# Designing a minibinder against an MmcQ-like protein

Target, MmcQ-like protein: MCLHQIAVQTTLTLSETSCSQPFGEGCDVYKVLDKVFMLQFHLQGKAAINLKVEPEHGDMLRDIYPYIRAGWHMNKRHWITVFEDDGLDKSLVQDLVINSYELVVSKLPKVKRQRLELLQQIK

Starting binder: SKRKKRLIRQLRKLMKENKEVLKSILKKADYDGLESMGEDAEDLSEEEQEIDEFETIANIAARLADYGQLNEEQIKFYNKYKSIVDELLQ

The two are predicted to dock like this:
Amino acid sequence: MCLHQIAVQTTLTLSETSCSQPFGEGCDVYKVLDKVFMLQFHLQGKAAINLKVEPEHGDMLRDIYPYIRAGWHMNKRHWITVFEDDGLDKSLVQDLVINSYELVVSKLPKVKRQRLELLQQIK
Amino acid sequence: SKRKKRLIRQLRKLMKENKEVLKSILKKADYDGLESMGEDAEDLSEEEQEIDEFETIANIAARLADYGQLNEEQIKFYNKYKSIVDELLQ
């Protein structure tokens, strides 16, 4: 199962997500409500995704995993790029997608957060 | 710092002189829907918010350029703008 398949399958379990292509074909931008939490694209022939992270967590990930870099065309403190790799761990990718979603949700107004939490429990 | 303030002034001037080109770039990307790609504004000082906005615009334009969405005039502006932003963020 490839990087993009894992990320999409994980996103399908999350409430109130949408996908659009504001940069044109080849870059999928995923939002929870109106806030971006993931981009999917290719870089130099490799599948890649951008995800939001806490800065200290991003530092650790980049130290541990050679296929994780600072966010391509994103804020380098708060975003990482995960590249397709033969050693890709499915559970790590699932966790990072969920974490990005949860970080974005955590910055939403309280009413919206509470509604999303309820919707996620019903799912 | 003096260097940071000089670079901010350069960016403001460049944006002012190229207002219509900048608007055309941001319109292509539906900028209002993408502004969340940067830092959360509530955690930032006024200066940090302005720097974050410069970086966000540069990132949006860079991605548009990667996908062949910028014309020659827009690319010329983007190259100058990104050069200053890159120096500012060092």

All structures and outcomes here are computed predictions, with no experimental testing behind them.

## Mutant 1

Problem: Do L to K at position 34, R to T at 63 and Y to N at 67 tighten the binder's hold?

Solution: Seemingly not; its predicted grip loosens greatly, and the starting design remains the current lead. All three original side chains touch target F23, so polar replacements may strip away hydrophobic packing. The mutant cannot be placed reliably enough to check.

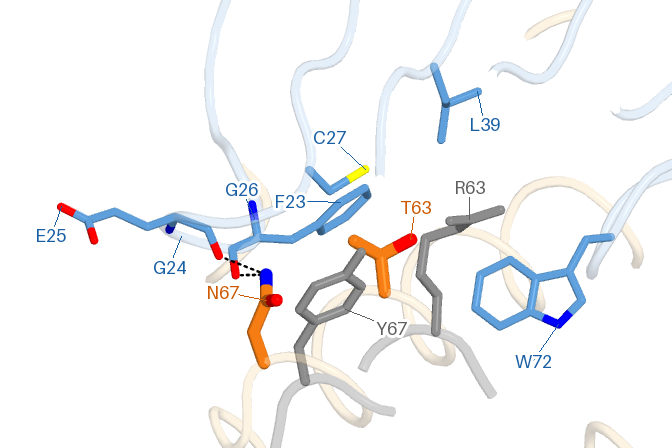
R to T at position 63 and Y to N at 67 (old gray, new orange), near target F23, C27 and W72 (blue). Throughout, dashed lines are the polar contacts of just the one model drawn; the discussion ignores those that don't recur across predictions.

## Mutant 2

Problem: True or false: M to V at position 37 would cost some binding.

Solution: False; predicted binding is retained, though the lead stands. Valine gives up methionine's contacts with target V36, M74 and W79. A new salt bridge from binder E35 to target K35 may compensate.

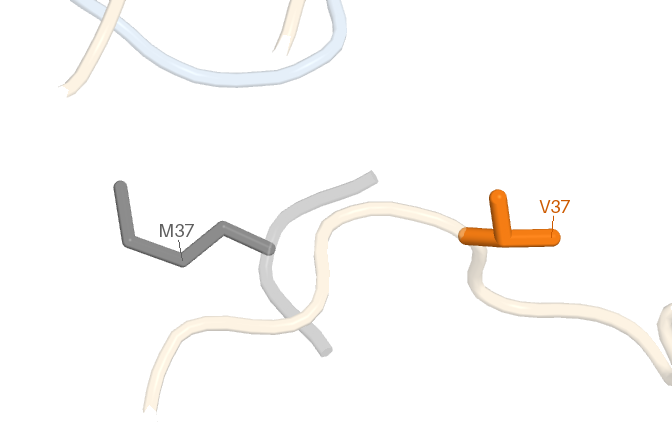
M to V at position 37, with the old binder overlaid on the new pose.

## Mutant 3

Problem: Are M to A at position 37 and A to Y at 62 expected to enhance or reduce affinity?

Solution: Expected to reduce it, so both are dropped. Binder A37 keeps the backbone hydrogen bond to target W79 but loses target V36, while binder Y62 still meets target H73. Either lost packing or added bulk could be responsible.

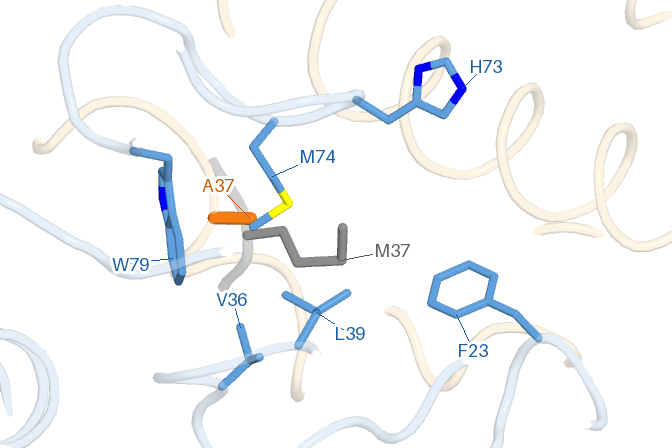
M to A at position 37, near target V36, M74 and W79.

## Mutant 4

Problem: Does R to F at position 63 make the binder hold on more tightly?

Solution: Seemingly yes; the modelled grip tightens, making this the current lead. On helix 3, phenylalanine keeps arginine's contacts with target F23, C27, L39 and H73, and rests against target W72 instead of hydrogen-bonding to its backbone. This largely nonpolar patch probably prefers a ring to a charge.

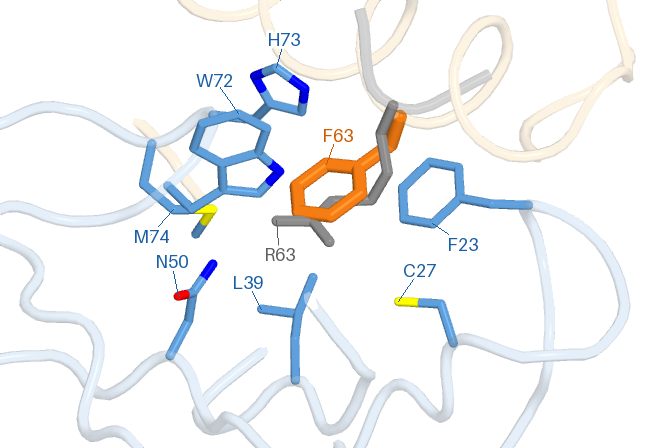
R to F at position 63, among target F23, L39, W72 and H73.

## Mutant 5

Problem: True or false: V to T at position 21, D to N at 40 and A to G at 62 would weaken binding.

Solution: False; computed binding holds, and the lead stays. Binder N40 trades a salt bridge with target K107 for a hydrogen bond to its backbone. The binder's G62 backbone bonds to target H73, and position 21 makes no steady contact.

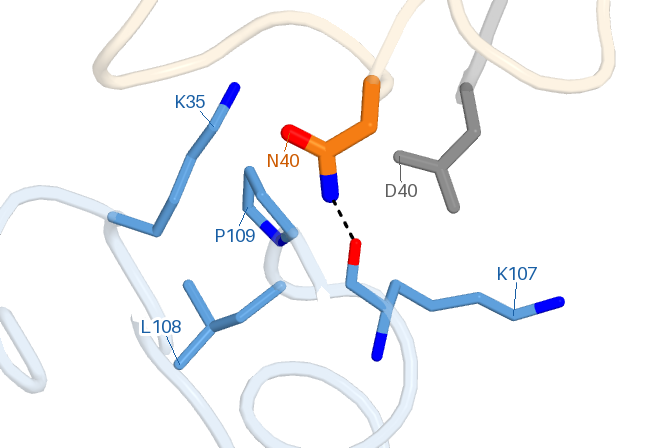
D to N at position 40, near target K35 and K107.

## Mutant 6

Problem: Is A to G at position 62 alone expected to be affinity-enhancing or affinity-reducing?

Solution: Expected to be neither, so alanine stays. Packing against target H73 gives way to a backbone hydrogen bond, suggesting the methyl group is dispensable.

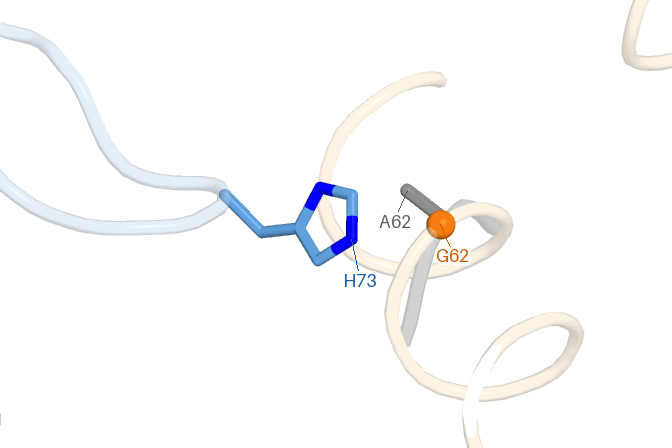
A to G at position 62, beside target H73.

## Mutant 7

Problem: Do G to S at position 33 and E to S at 39 give a tighter hold?

Solution: Seemingly not; the predicted grip stays similar, and neither is adopted. Binder S33 gains a hydrogen bond to target K31. Binder S39 still bonds to target H78 but loses target N75 and R77, so gains and losses may cancel.

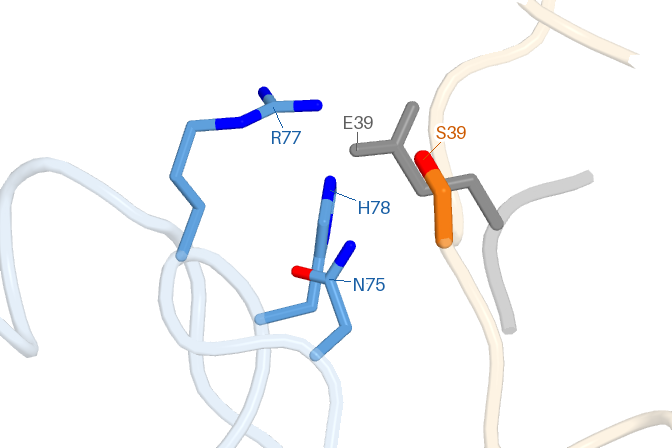
E to S at position 39, near target N75, R77 and H78.

## Mutant 8

Problem: True or false: N to L at position 59 would cost some binding.

Solution: True; much predicted binding is lost, so asparagine stays. Leucine still touches target H73 and M74, but binder E55 and D66 lose their hydrogen bonds to target N75 and W72, respectively. The nonpolar side chain may disturb how helix 3 sits.

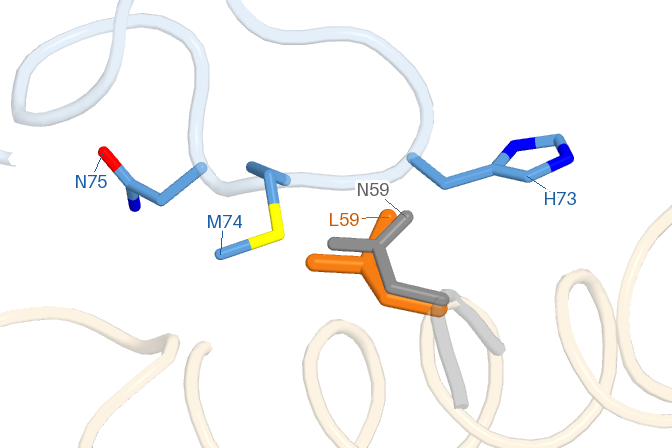
N to L at position 59, near target H73, M74 and N75.

## Mutant 9

Problem: Should D to N at position 40 alone enhance or reduce affinity?

Solution: Neither is expected, and the lead is unchanged. This loop residue loses its charge and its salt bridge to target K107, but a hydrogen bond to that lysine's backbone may make up the difference.

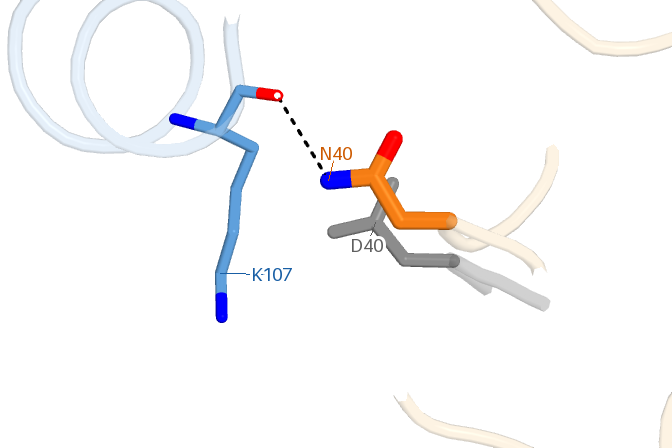
D to N at position 40, beside target K107.

## Mutant 10

Problem: Do D to Q at position 52, I to L at 60 and Q to I at 69 strengthen the hold?

Solution: Seemingly not; the modelled grip loosens, and all are discarded. Binder L60 and I69 both lie against target F23, but binder Q52 has no steady partner and binder D66 loses its bond to target W72. No single substitution can be blamed.

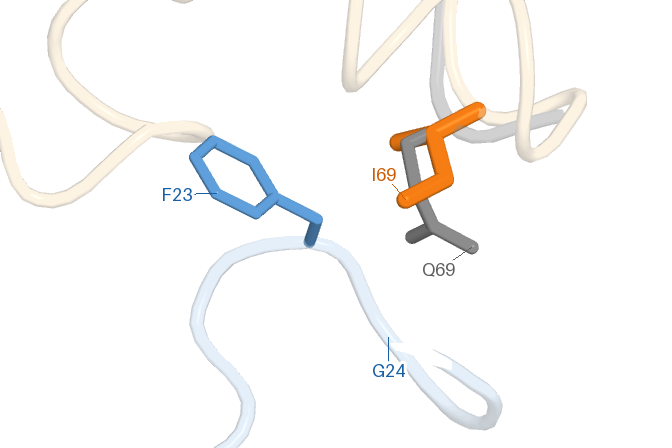
Q to I at position 69, near target F23 and G24.

## Mutant 11

Problem: True or false: V to T at position 21, G to S at 33 and D to N at 40 would sacrifice binding.

Solution: False; this mutant gains predicted binding and becomes the current lead. The binder's S33 backbone hydrogen-bonds to target K31, while its N40 only grazes the target and its T21 makes no steady contact. Each substitution has appeared in a neutral mutant, so the combination may matter; the contacts do not settle why.

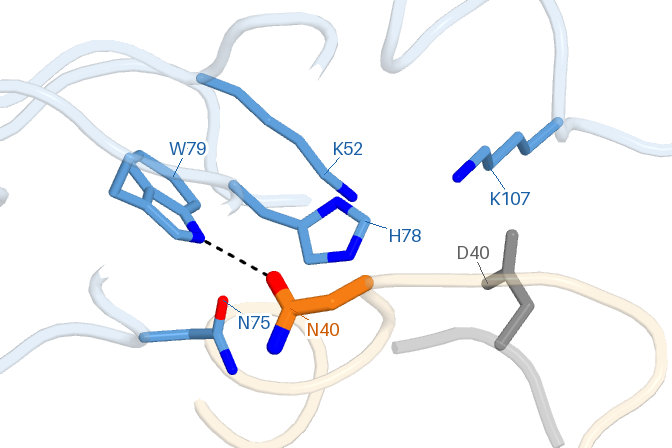
D to N at position 40, old binder overlaid on the new pose, near target K52, H78 and K107.

## Mutant 12

Problem: Are E to Q at position 55 and F to W at 63 expected to raise or lower affinity?

Solution: Expected to lower it, so neither is kept. Binder W63 adds contact with target F41 and a bond to the target's H73 backbone. Binder Q55 loses glutamate's hydrogen bond to target N75, which may outweigh those gains.

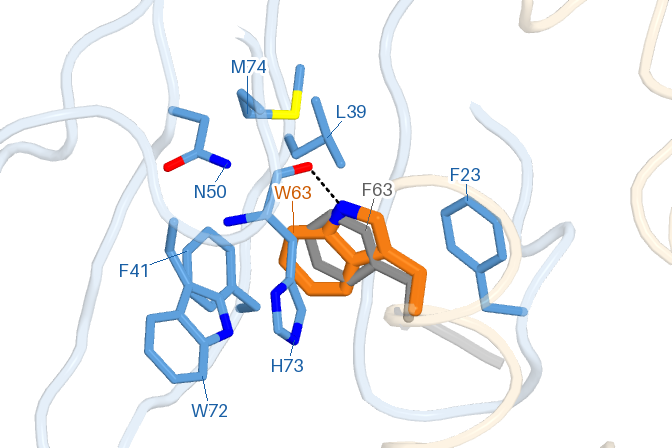
F to W at position 63, among target F23, F41, W72 and H73.

## Mutant 13

Problem: Do A to L at position 29, L to S at 34 and N to E at 40 tighten the grip?

Solution: Seemingly not; it is predicted to loosen sharply, and the lead stands. Binder L29 reaches target F23, but small, polar S34 abandons leucine's packing against target P22 and F23. The binder also shifts, losing hydrogen bonds to target W72 and W79, perhaps because L34 helps anchor its second helix.

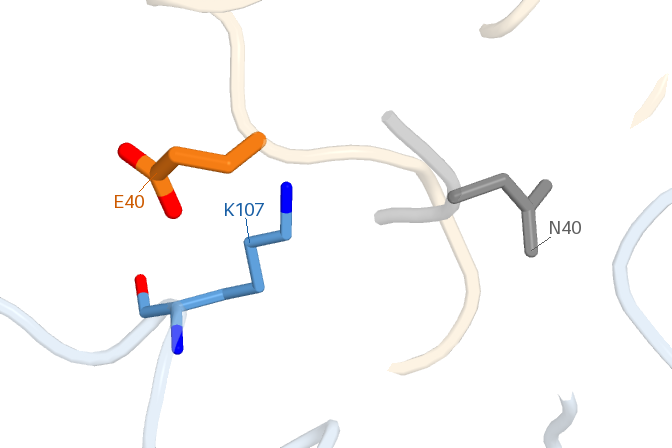
N to E at position 40, old binder overlaid on the new pose, beside target K107.

## Mutant 14

Problem: True or false: N to Y at position 40, N to M at 59 and Q to Y at 69 would cost binding.

Solution: True; computed binding falls steeply, and all are dropped. Both tyrosines add contacts, but binder M59 loses target H73 and binder Y67 loses target F23. Mutant 8 makes position 59 a plausible culprit, though it is not isolated here.

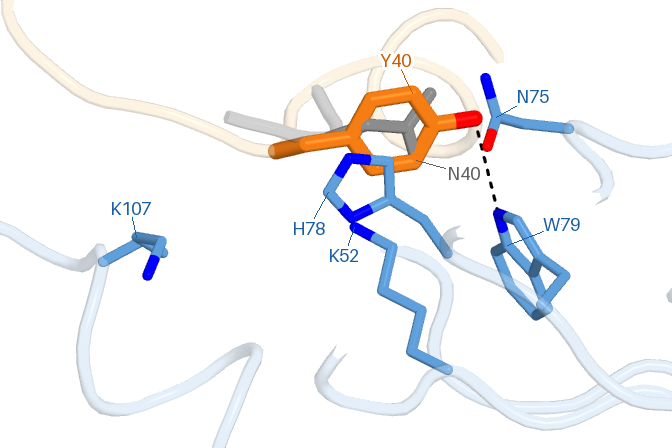
N to Y at position 40, near target K52, N75, H78 and W79.

## Mutant 15

Problem: Is L to Y at position 64 expected to enhance or reduce affinity?

Solution: Expected to reduce it, so leucine stays. Tyrosine still meets target F23, but binder Q69 no longer does, suggesting that the larger ring crowds this spot.

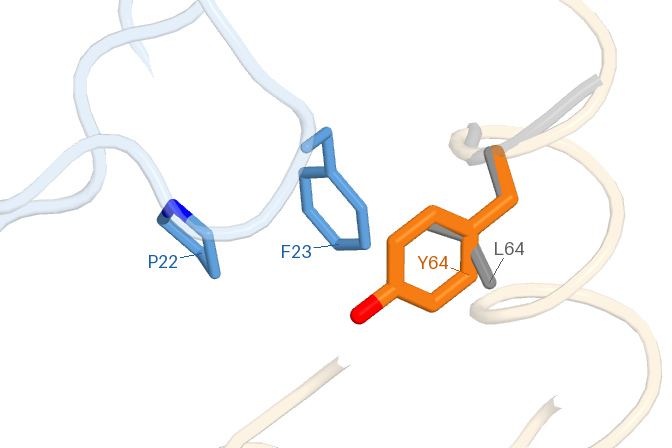
L to Y at position 64, beside target P22 and F23.

## Mutant 16

Problem: Do E to M at position 39, N to D at 40 and F to W at 63 give a firmer hold?

Solution: Seemingly not; the modelled grip is similar, and the lead remains. Binder M39 and D40 touch target H78 and K107, respectively, and tryptophan again reaches target F41. Its apparent tolerance here points toward binder position 55 as the trouble in mutant 12.

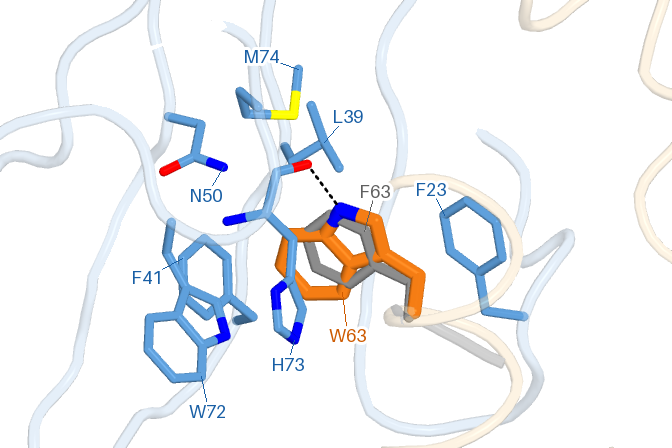
F to W at position 63, near target L39, F41 and H73.

## Mutant 17

Problem: True or false: E to S at position 55 would weaken binding.

Solution: True; predicted binding drops, so glutamate stays. Serine is probably too short to reach target N75 from helix 3, and both the hydrogen bond and the packing disappear.

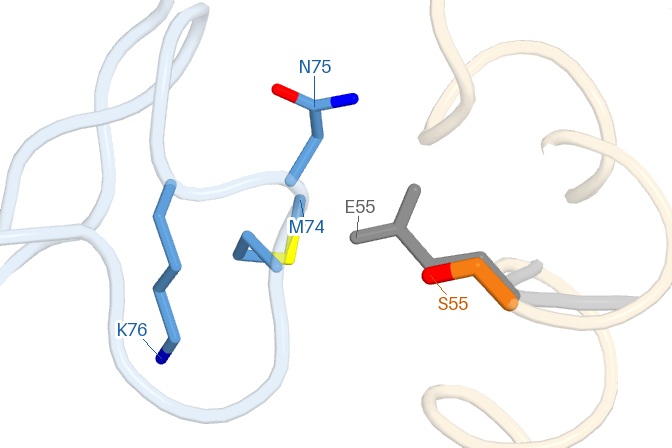
E to S at position 55, near target M74, N75 and K76.

## Mutant 18

Problem: Should E to K at position 35 and F to L at 54 enhance or reduce affinity?

Solution: They are expected to enhance it, giving a new lead. Neither position steadily touches the target before or after. Binder F63 gains contact with target F41, so the effect may be indirect, and neither substitution can take sole credit.

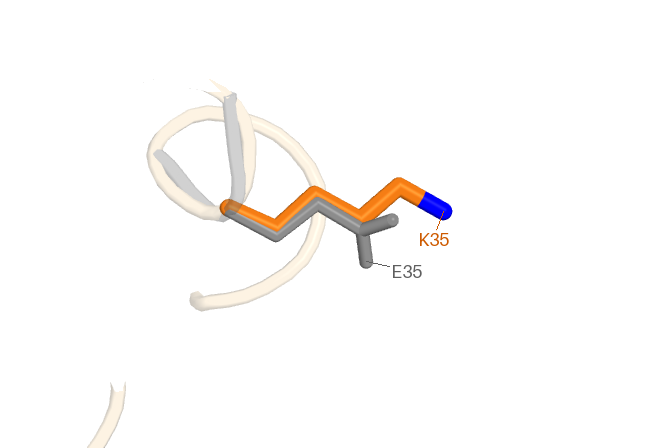
E to K at binder position 35.

## Mutant 19

Problem: Does N to T at position 59 tighten the hold?

Solution: Seemingly not; the predicted grip loosens, so asparagine stays. Threonine keeps target M74 and bonds to the backbone of target H73 instead of packing against that residue, while binder S33 loses its bond to target K31. Polarity alone appears insufficient here.

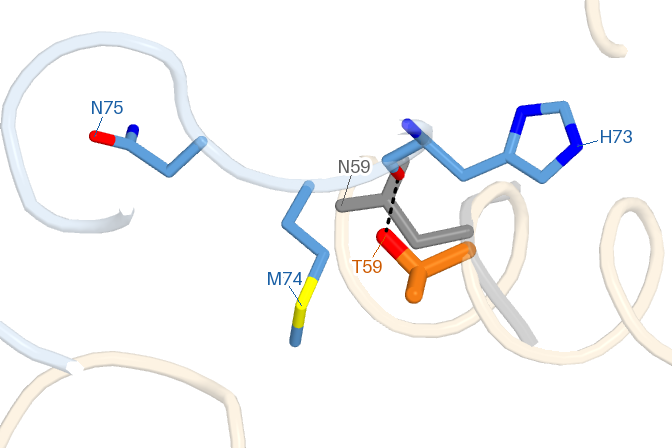
N to T at position 59, near target H73, M74 and N75.

## What this target wants

The best design is mutant 18, predicted to be far better than the start. It carries T21, S33, K35, N40, L54 and F63.

Final binder: SKRKKRLIRQLRKLMKENKETLKSILKKADYDSLKSMGENAEDLSEEEQEIDELETIANIAAFLADYGQLNEEQIKFYNKYKSIVDELLQ

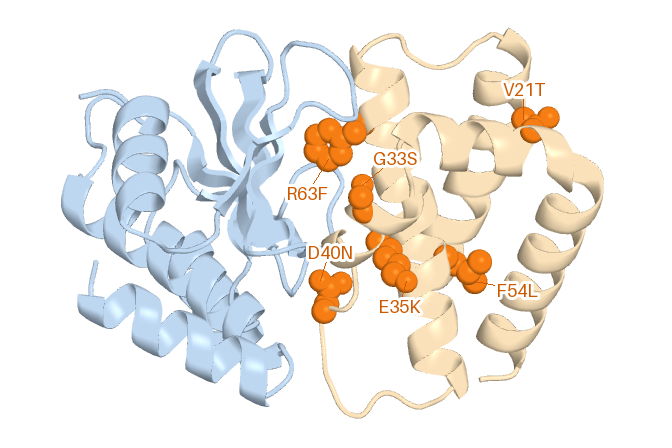
The final complex, with the target pale blue, the binder pale orange and substituted side chains as orange spheres.

The predictions favor nonpolar packing around target F23, supplied by binder L34, M37, F63, L64 and Y67. The clearest gain comes from phenylalanine at binder position 63, which also reaches target L39, F41 and W72. Along the target stretch from W72 to N75, they favor polar binder residues: a long glutamate at 55, asparagine at 59 and, judging from contacts only, aspartate at 66.

Binder positions 37, 39, 40 and 62 tolerate some substitutions. The predictions argue against shortening binder E55, replacing N59 or putting tyrosine at 64, and, less certainly, against polar residues at 34. Extra contacts alone do not ensure better predicted binding, especially when existing hydrogen bonds are lost.